Designing a minibinder against a DUF306 protein

A surface rich in alanine poses a chemical problem: its small side chains offer little to grip, and covering them risks burying nearby polar groups without partners. The target here, a DUF306 domain-containing protein from an unclassified Devosia, presented such a surface on a helix, beside a loop bearing tryptophan and glutamate. All structures and binding effects below were predicted by computation, not measured.

Target sequence: MSLRSLPLVCLLAIATASPAFAGGSLLYGNWALEELRDGVVTPGVRTTLQVEPDGRASGSGGCNSFGGGVTINDNALQFTDIAWTEMACEPATMAQEASFFAVLAATVKFHAEPGVLVLIDSAGSKLATLRAL

Starting binder sequence: QNERSRLEKILKYFFRLMDKYIKELIKNEDPSDEDVDELEDIQKDLEEKAEEDPVEAFEEMIEFFRFIAELAERRRENGDDNQ

The predicted pose of the binder on its target:
């Protein structure tokens, strides 16, 4: 007398939690300035911005390097505590750098798509367009 | 408010830079008295505006550097035409 018990297959379909790895914000990365609302982007003058997930921002205005912080909340963006080197370059380079530092100071929002970053002022106006590097 | 404070800090840096460029222009080139007077008047107007409206002063400062860049560009293009 021996009843063979069949093991009940417990199908715990654990819905695999998709990796909690959401793609990072499109904001994070390395960007090159392409267009300014209130200035000229001079060929050969390279303006760059790097935004890191840990809240750091850095790059070059064209002549001087800069670094500091950034606060990000949804589409809100504010650069904080930006410091820069104080070198002097050609006037066209300095004009572009001044325009870009003004953009950093005036930015309150952003719009990002793959390869494109747009910085936006408090009036909702585009300040600058940057391209992914 | 924080935006104004950041703009004021940036303006302070660029005012030192503008003064340097005017001094270097005088030292290394032979600018006309009229060009020097105009540059110094722009600088004075910018410093006054920075107290009232830092955003507007910043925009005018960018135009100052663009003006200097255009002068340098035109001198290179025209330096060969005149004896």
């Amino acid at each position: 007398m021996s009843l063979r018990s069949l093991p009940l297959v417990c199908l715990l379909a654990i819905a695999t939690a998709s990796p909690a790895f959401a793609g990072g914000s499109l904001l994070y990365g390395n960007w090159a300035l392409e267009e300014l609302r209130d200035g000229v982007v001079t060929p050969g003058v390279r303006t760059t911005l790097q935004v890191e997930p840990d809240g750091r921002a850095s790059g070059s205005g064209g002549c001087n390097s800069f670094g500091g912080g950034v606060t990000i909340n949804d589409n809100a963006l504010q650069f904080t505590d930006i410091a820069w080197t104080e070198m002097a370059c050609e006037p066209a380079t300095m004009a572009q750098e001044a325009s870009f530092f003004a953009v950093l100071a005036a930015t309150v929002k952003f719009h990002a798509e793959p390869g494109v970053l747009v910085l936006i002022d408090s009036a909702g106006s585009k300040l600058a367009t940057l391209r992914a590097l | 408010q924080n935006e104004r404070s950041r703009l004021e800090k940036i303006l302070k840096y660029f005012f030192r830079l503008m003064d340097k460029y005017i001094k270097e222009l005088i030292k290394n080139e032979d600018p006309s008295d009229e060009d020097v007077d105009e540059l110094e008047d722009i600088q004075k107007d910018l410093e006054e505006k920075a107290e009232e409206d830092p955003v507007e002063a910043f925009e005018e400062m960018i135009e100052f550097f663009r003006f200097i860049a255009e002068l340098a560009e035109r001198r290179r293009e025209n330096g060969d035409d005149n004896q």

The 83-residue binder faced the target with helices 1 and 3. Each mutant was made from, and compared with, the best design so far, called the reference. Mutations always refer to the binder.

1. The Leu17Lys+Phe58Leu mutant, modelled with the target, was seemingly about as strong a binder as the starting design, which remained the reference. In helix 1, Leu17 had rested against the target's Ala88 and Met94; lysine kept Met94 and hydrogen-bonded to the backbone of Met87. In helix 3, Leu58 retained the target's Ala102 but lost Ala98. Gains and losses may have cancelled.

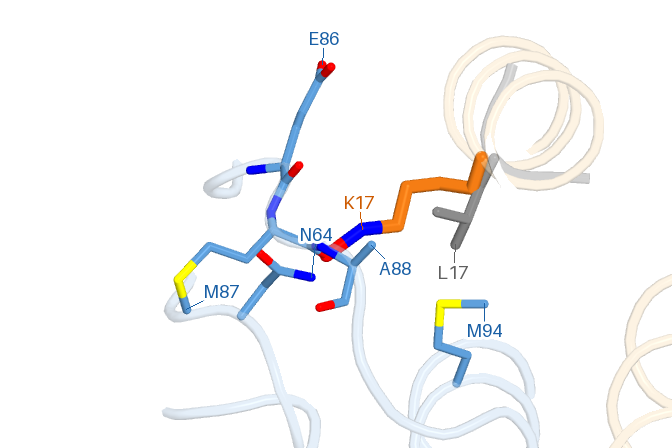
Leu17Lys near the target's Met87, Ala88 and Met94, with the old side chain gray, the new one orange and target residues blue. These views use one predicted model apiece and draw its polar contacts as dashes; the text goes by what most predictions agree on, which may be fewer bonds.

2. When edited by Glu3Asp+Phe58Ile, the binder was predicted to bind about as strongly, and the reference stood. Early in helix 1, Asp3 traded contact with the target's Ala106 for a hydrogen bond to Gln78, while binder Lys9 gained a salt bridge to target Asp81. Ile58, like leucine, reached only the target's Ala102, suggesting that a smaller nonpolar residue could serve there.

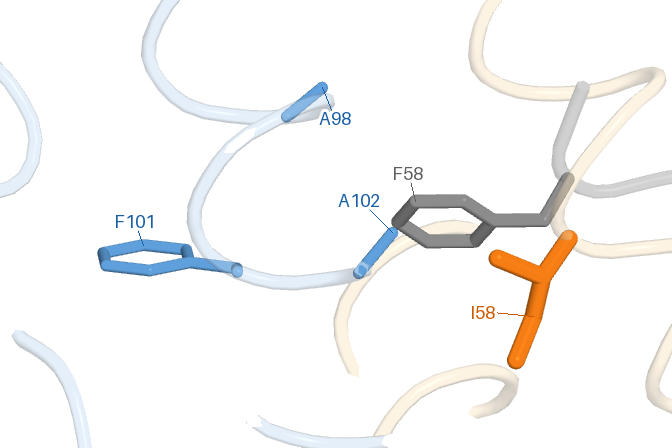
Phe58Ile beside the target's Ala98, Phe101 and Ala102.

3. The Tyr13Phe mutant's affinity was estimated to be higher, and it became the reference. Removing the hydroxyl from this helix 1 residue cost a hydrogen bond to the target's Asn64, but the ring stayed against Trp84 and Glu86 and also reached Phe101. Fitting among these aromatic neighbours was probably worth more than the hydrogen bond, even though binder Arg6, Leu7 and Tyr21 also gave up contacts.

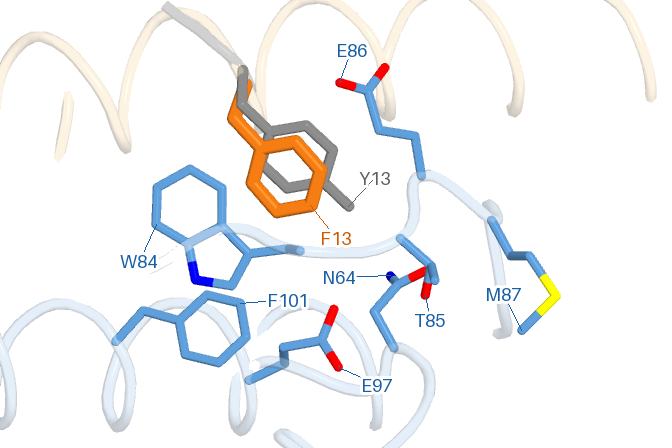
Tyr13Phe among the target's Asn64, Trp84, Glu86 and Phe101.

4. Once Met61Tyr was introduced, the binder was predicted to bind more loosely, and the mutation was dropped. Met61, in helix 3, had only grazed the target's Ala98. The mutant could not be placed reliably on the target, so there were no new contacts to interpret. A rigid ring may have been too bulky for a space that flexible methionine fitted.

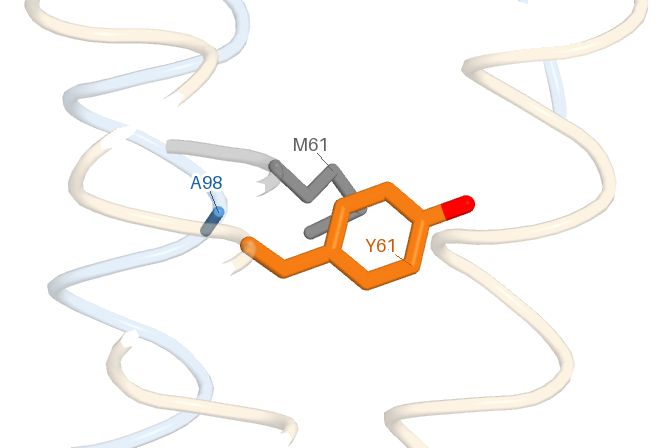
Met61Tyr near the target's Ala98.

5. The Arg6Tyr+Phe65Ile mutant was seemingly a weaker binder in the model and was set aside. In helix 1, Tyr6 touched the target's Ile82 and Ala105 but lost arginine's hydrogen bond to the Ala105 backbone. In helix 3, Phe65 had covered the target's Pro91, Met94 and Ala95, whereas isoleucine reached only Ala95. Binder Leu17 and Lys20 also lost contact with target Glu86. Either mutation could have been responsible.

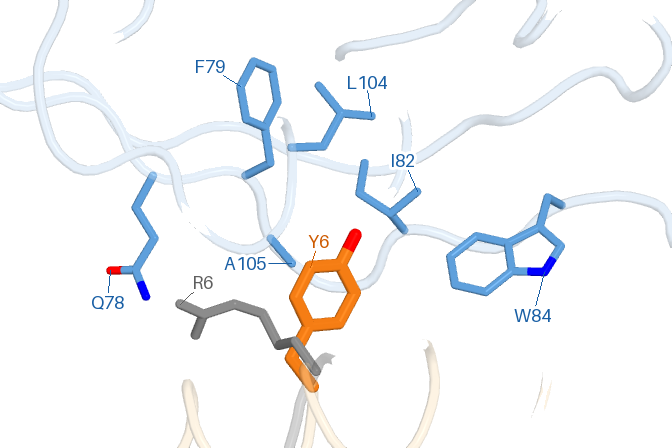
Arg6Tyr near the target's Gln78, Ile82 and Ala105.

6. With Phe65Leu, the binder was predicted to bind more strongly, and this mutant became the reference. Leucine covered the same target residues as phenylalanine: Pro91, Met94 and Ala95. The contacts therefore did not explain the gain, although they showed that this nonpolar patch could be spanned without a ring. Leucine branches farther from the backbone than isoleucine and suits helices better, which may account for their different reach.

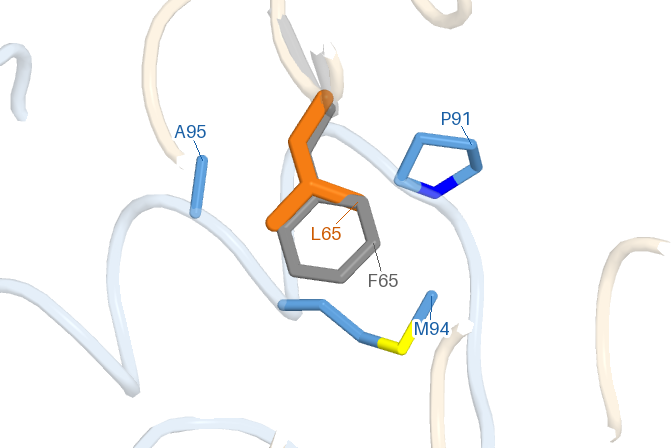
Phe65Leu against the target's Pro91, Met94 and Ala95.

7. The Leu17Val+Phe58Arg mutant's affinity was estimated to be far lower, so the reference was kept. No trustworthy arrangement of the complex emerged. Leu17 had lain along the target's Glu86, Met87, Ala88 and Met94, which shorter valine might not reach. Arg58 would have brought a charge to the target's nonpolar Ala98 and Ala102. Both were plausible penalties, but they were not separated.

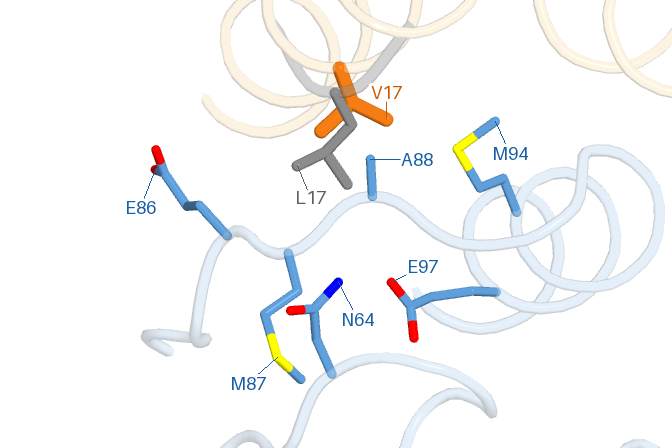
Leu17Val near the target's Glu86, Met87, Ala88 and Met94.

8. Once Phe14Tyr+Arg66Leu was introduced, the binder was predicted to bind more tightly, and both mutations were carried forward. In helix 1, Tyr14 preserved the ring's contacts with the target's Met94, Glu97, Ala98 and Phe101 and added a hydrogen bond to Glu97. In helix 3, Arg66 had touched the target's Val40, while leucine settled against Ala95. A partnered hydroxyl and extra nonpolar cover both made chemical sense, but neither could be credited alone.

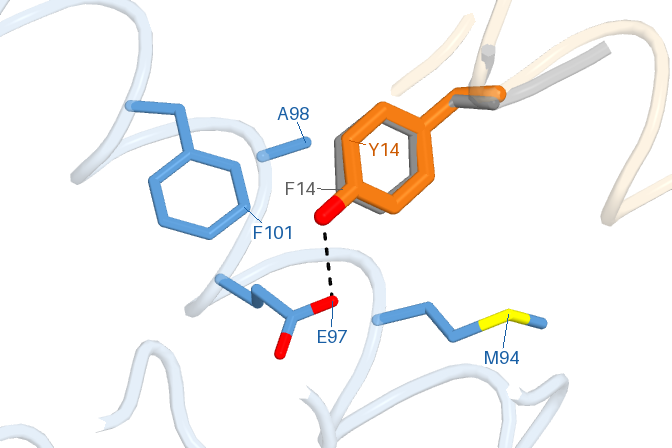
Phe14Tyr beside the target's Met94, Glu97, Ala98 and Phe101.

9. The Glu3Met mutant, modelled with the target, was seemingly little different as a binder and was not retained. Glutamate had touched the target's Ala106, and methionine added Ala105. Near the end of helix 1, this extra nonpolar contact was perhaps too exposed to count for much.

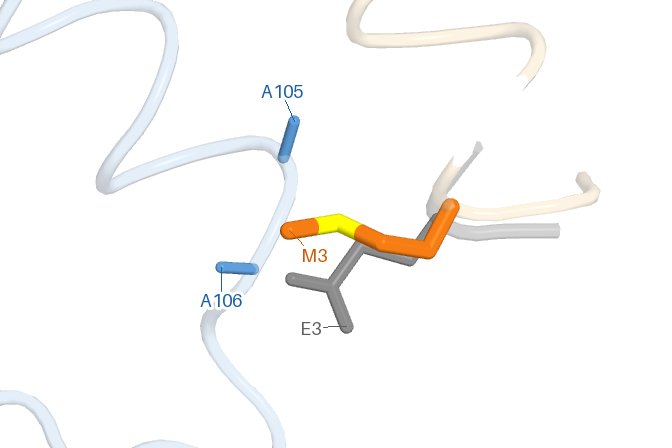
Glu3Met beside the target's Ala105 and Ala106.

10. When edited by Lys9Gln+Tyr14Phe, the binder was predicted to bind less strongly, and the reference stood. Lys9, in helix 1, had hydrogen-bonded to the backbone of the target's Ile82 and lain against Trp84; shorter glutamine made no lasting contact. Phe14 kept the ring contacts but could not hydrogen-bond to the target's Glu97. The result suggested that these interactions mattered, without showing which mattered more.

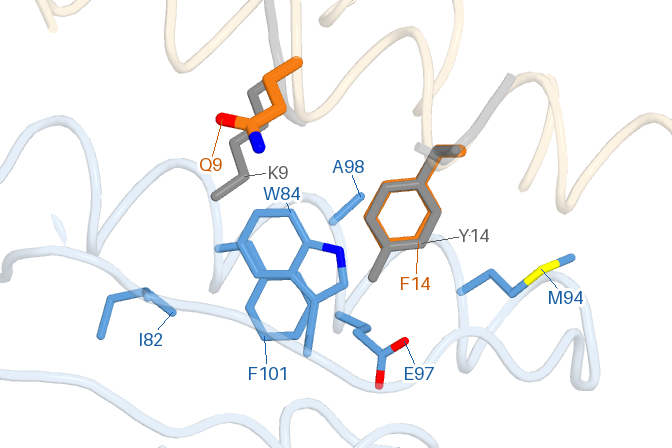
Lys9Gln+Tyr14Phe near the target's Ile82, Trp84, Glu97 and Phe101.

11. The Leu65Tyr+Ala72Val mutant's affinity was estimated to be higher, and it became the reference. Tyr65 covered the target's Pro91, Met94 and Ala95, as leucine had. Farther along helix 3, neither alanine nor valine at position 72 held contact with the target. Binder Lys20 and Tyr21 gained the target's Ala88, and Tyr21 hydrogen-bonded to the Cys89 backbone, while binder Leu17 drew away. The binder may have reseated slightly, though which mutation helped was unclear.

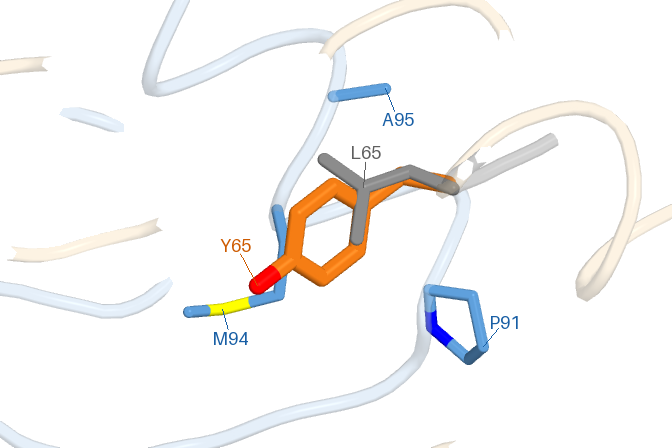
Leu65Tyr against the target's Pro91, Met94 and Ala95.

12. Once Phe58His was introduced, the binder was predicted to bind far more loosely, and the mutation was rejected. Phenylalanine had covered the target's Ala98, Ser99 and Ala102. Histidine kept Ala102 and hydrogen-bonded to the Ala98 backbone, but binder Tyr14 lost some of its packing, and binder Glu59 approached the similarly charged target Asp38. Since leucine and isoleucine had been tolerated in double mutants, polarity seemed a likelier problem than size.

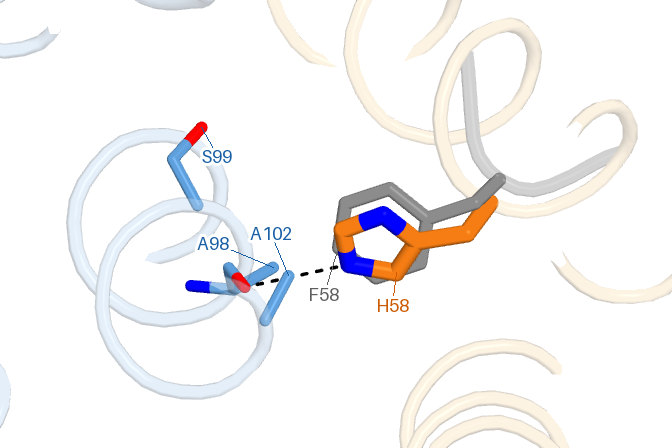
Phe58His beside the target's Ala98, Ser99 and Ala102.

13. The Arg6Lys mutant was seemingly about as strong a binder in the model, so arginine stayed. Lysine still lay against the target's Ala105, but its hydrogen bond went to the backbone of Phe79 instead of Ala105. Either long, positively charged side chain could apparently find a backbone partner here.

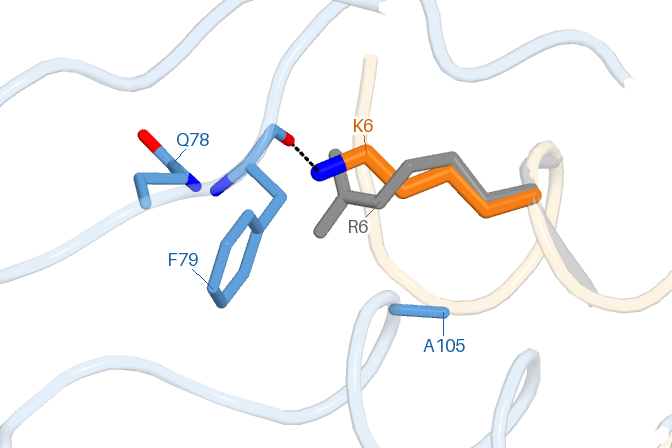
Arg6Lys near the target's Gln78, Phe79 and Ala105.

14. With Glu3Leu+Met18Ala, the binder was predicted to bind far less strongly, and neither mutation was kept. Leu3 touched the target's Ala105 and Ala106, as the tolerated methionine had. Position 18, also in helix 1, had no persistent target contact before or after. Binder Tyr21 lost target Ala88, and binder Glu59 again neared target Asp38. Removing Met18 might have disturbed the binder's own packing, but that mutation was not tested alone.

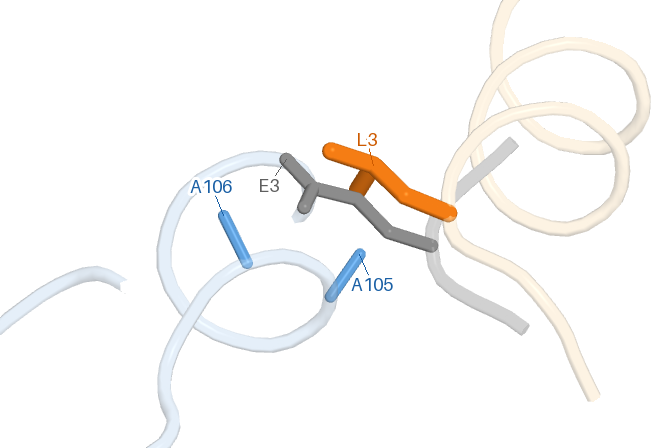
Glu3Leu beside the target's Ala105 and Ala106.

15. The Leu17Lys mutant's affinity was estimated to be close to that of the reference, which was unchanged. By now Leu17 only brushed the target's Met87, Ala88 and Met94. Lysine lay against Met94 and hydrogen-bonded to the Glu86 backbone, but binder Lys20 and Tyr21 lost target Ala88, and Tyr21 lost its bond to target Cys89. One way of holding the loop seemed to have replaced another.

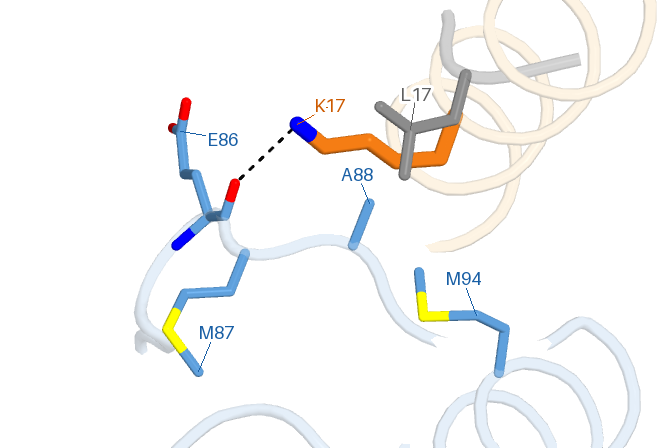
Leu17Lys near the target's Glu86, Met87, Ala88 and Met94.

16. Once Tyr14Leu was introduced, the binder was predicted to bind more loosely, so tyrosine was retained. The ring had contacted the target's Met94, Glu97, Ala98 and Phe101, with its hydroxyl bonded to Glu97. Leucine sustained none of this, and binder Phe13 also lost target Trp84. Nonpolar character alone was apparently insufficient; this position seemed to need the reach of a ring.

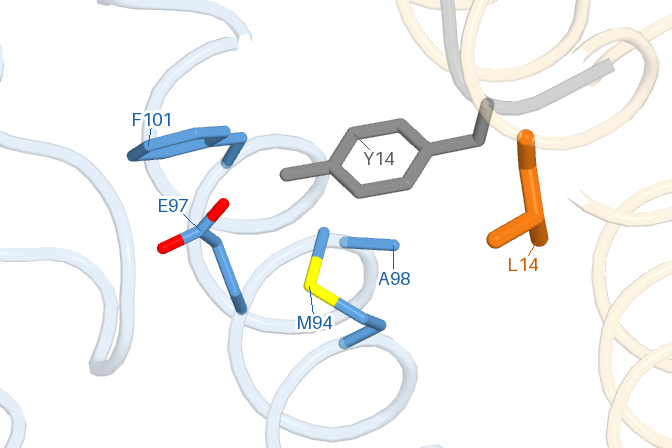
Tyr14Leu facing the target's Met94, Glu97, Ala98 and Phe101.

17. The Glu3Tyr+Tyr21Gln mutant, modelled with the target, was seemingly a much weaker binder and was discarded. Tyr3 added the target's Ala105 to Ala106. Farther along helix 1, Gln21 preserved the hydrogen bond to the target's Cys89 backbone but lost the ring's contacts with Ala88 and Pro91. Given the earlier tolerance for methionine at position 3, losing the Tyr21 ring was the likelier cause, though this was not isolated.

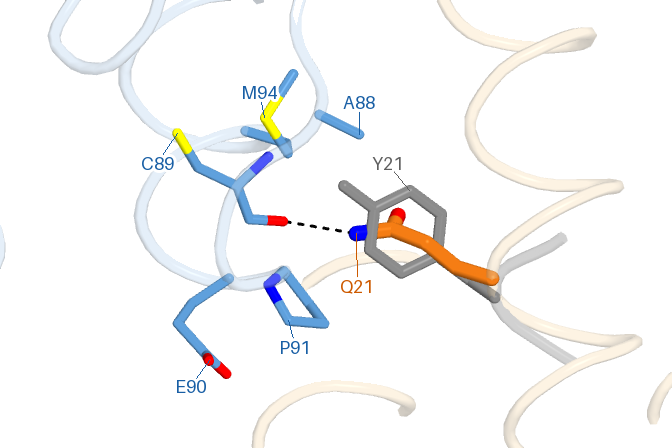
Tyr21Gln near the target's Ala88, Cys89 and Pro91.

18. When edited by Leu17Lys+Tyr65Leu, the binder was predicted to bind about as strongly, and the reference stood. Lys17 formed a salt bridge and a backbone hydrogen bond with the target's Glu86 and touched Ala88. Binder Tyr21 exchanged target Ala88 and Cys89 for a hydrogen bond to Glu90. Leu65 still covered the target's Pro91, Met94 and Ala95. Because Leu17Lys alone had changed little, leucine and tyrosine appeared roughly interchangeable at position 65 in this setting.

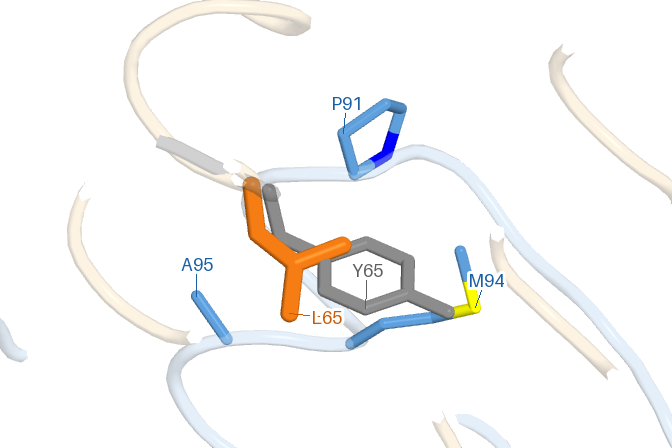
Tyr65Leu against the target's Pro91, Met94 and Ala95.

19. The Arg75Ala mutant's affinity was estimated to be far lower, and arginine was kept. Neither side chain at this helix 3 position made lasting contact with the target. Binder Lys20 and Tyr21 lost target Ala88, and binder Phe58 lost target Ser99, but these shifts hardly explained so large a drop. An effect on the binder's own structure or charge was possible.

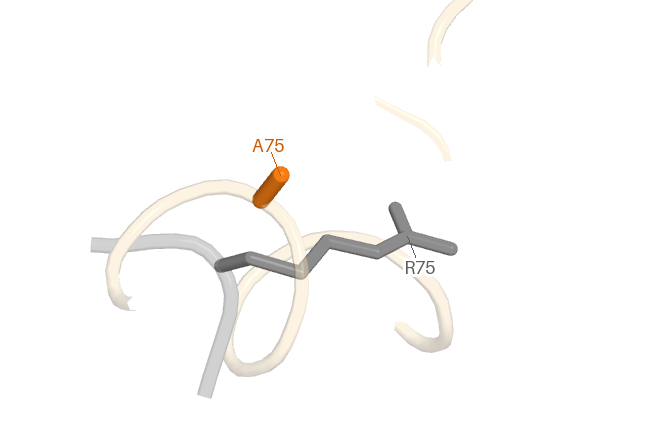
Arg75Ala, with no target residue close enough to be drawn.

The best design overall was mutant 11, which differed from the start by Tyr13Phe+Phe14Tyr+Phe65Tyr+Arg66Leu+Ala72Val. It was predicted to bind far better than the starting design, with a confidently modelled interface.

Final binder sequence: QNERSRLEKILKFYFRLMDKYIKELIKNEDPSDEDVDELEDIQKDLEEKAEEDPVEAFEEMIEFYLFIAELVERRRENGDDNQ

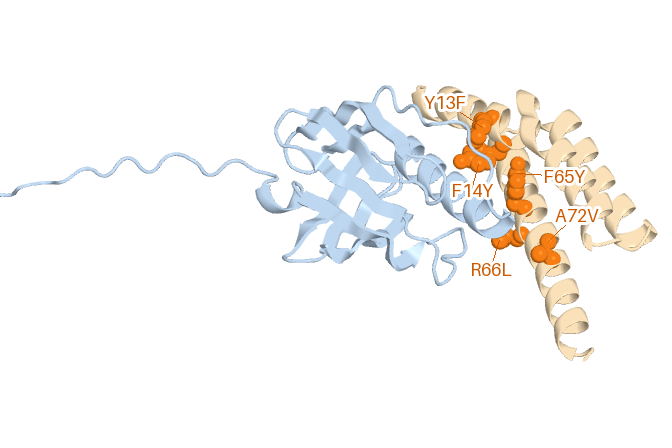
The final complex, with the target pale blue, the binder pale orange and side chains that differ from the start as orange spheres.

The predictions favored aromatic residues at the centre of binder helix 1: phenylalanine at 13 against the target's Trp84, tyrosine at 14 against Phe101 and bonded to Glu97, and tyrosine at 21 over Ala88 and Pro91. Binder Ile10 added nonpolar contact alongside them. On helix 3, they favored a nonpolar residue at 58 over the target's Ala102, and leucine or tyrosine at 65 over Pro91, Met94 and Ala95, with binder Leu66 beside it. At the rim, the favored designs used long basic side chains: arginine or lysine at 6 and Lys9 for the target's backbone, and Arg16 for its Glu86. Position 17 accepted leucine or lysine, and extra nonpolar contact at 3 brought no evident gain.

The predictions argued against histidine at 58, tyrosine at 61, leucine at 14 and alanine at 75. With less certainty, because the evidence came from double mutants, they also disfavored arginine at 58, isoleucine at 65, valine at 17, tyrosine at 6, glutamine at 9 or 21, and alanine at 18. Overall, they favored nonpolar cover for the target's alanine-rich helix, with polar groups placed where the target offered them partners.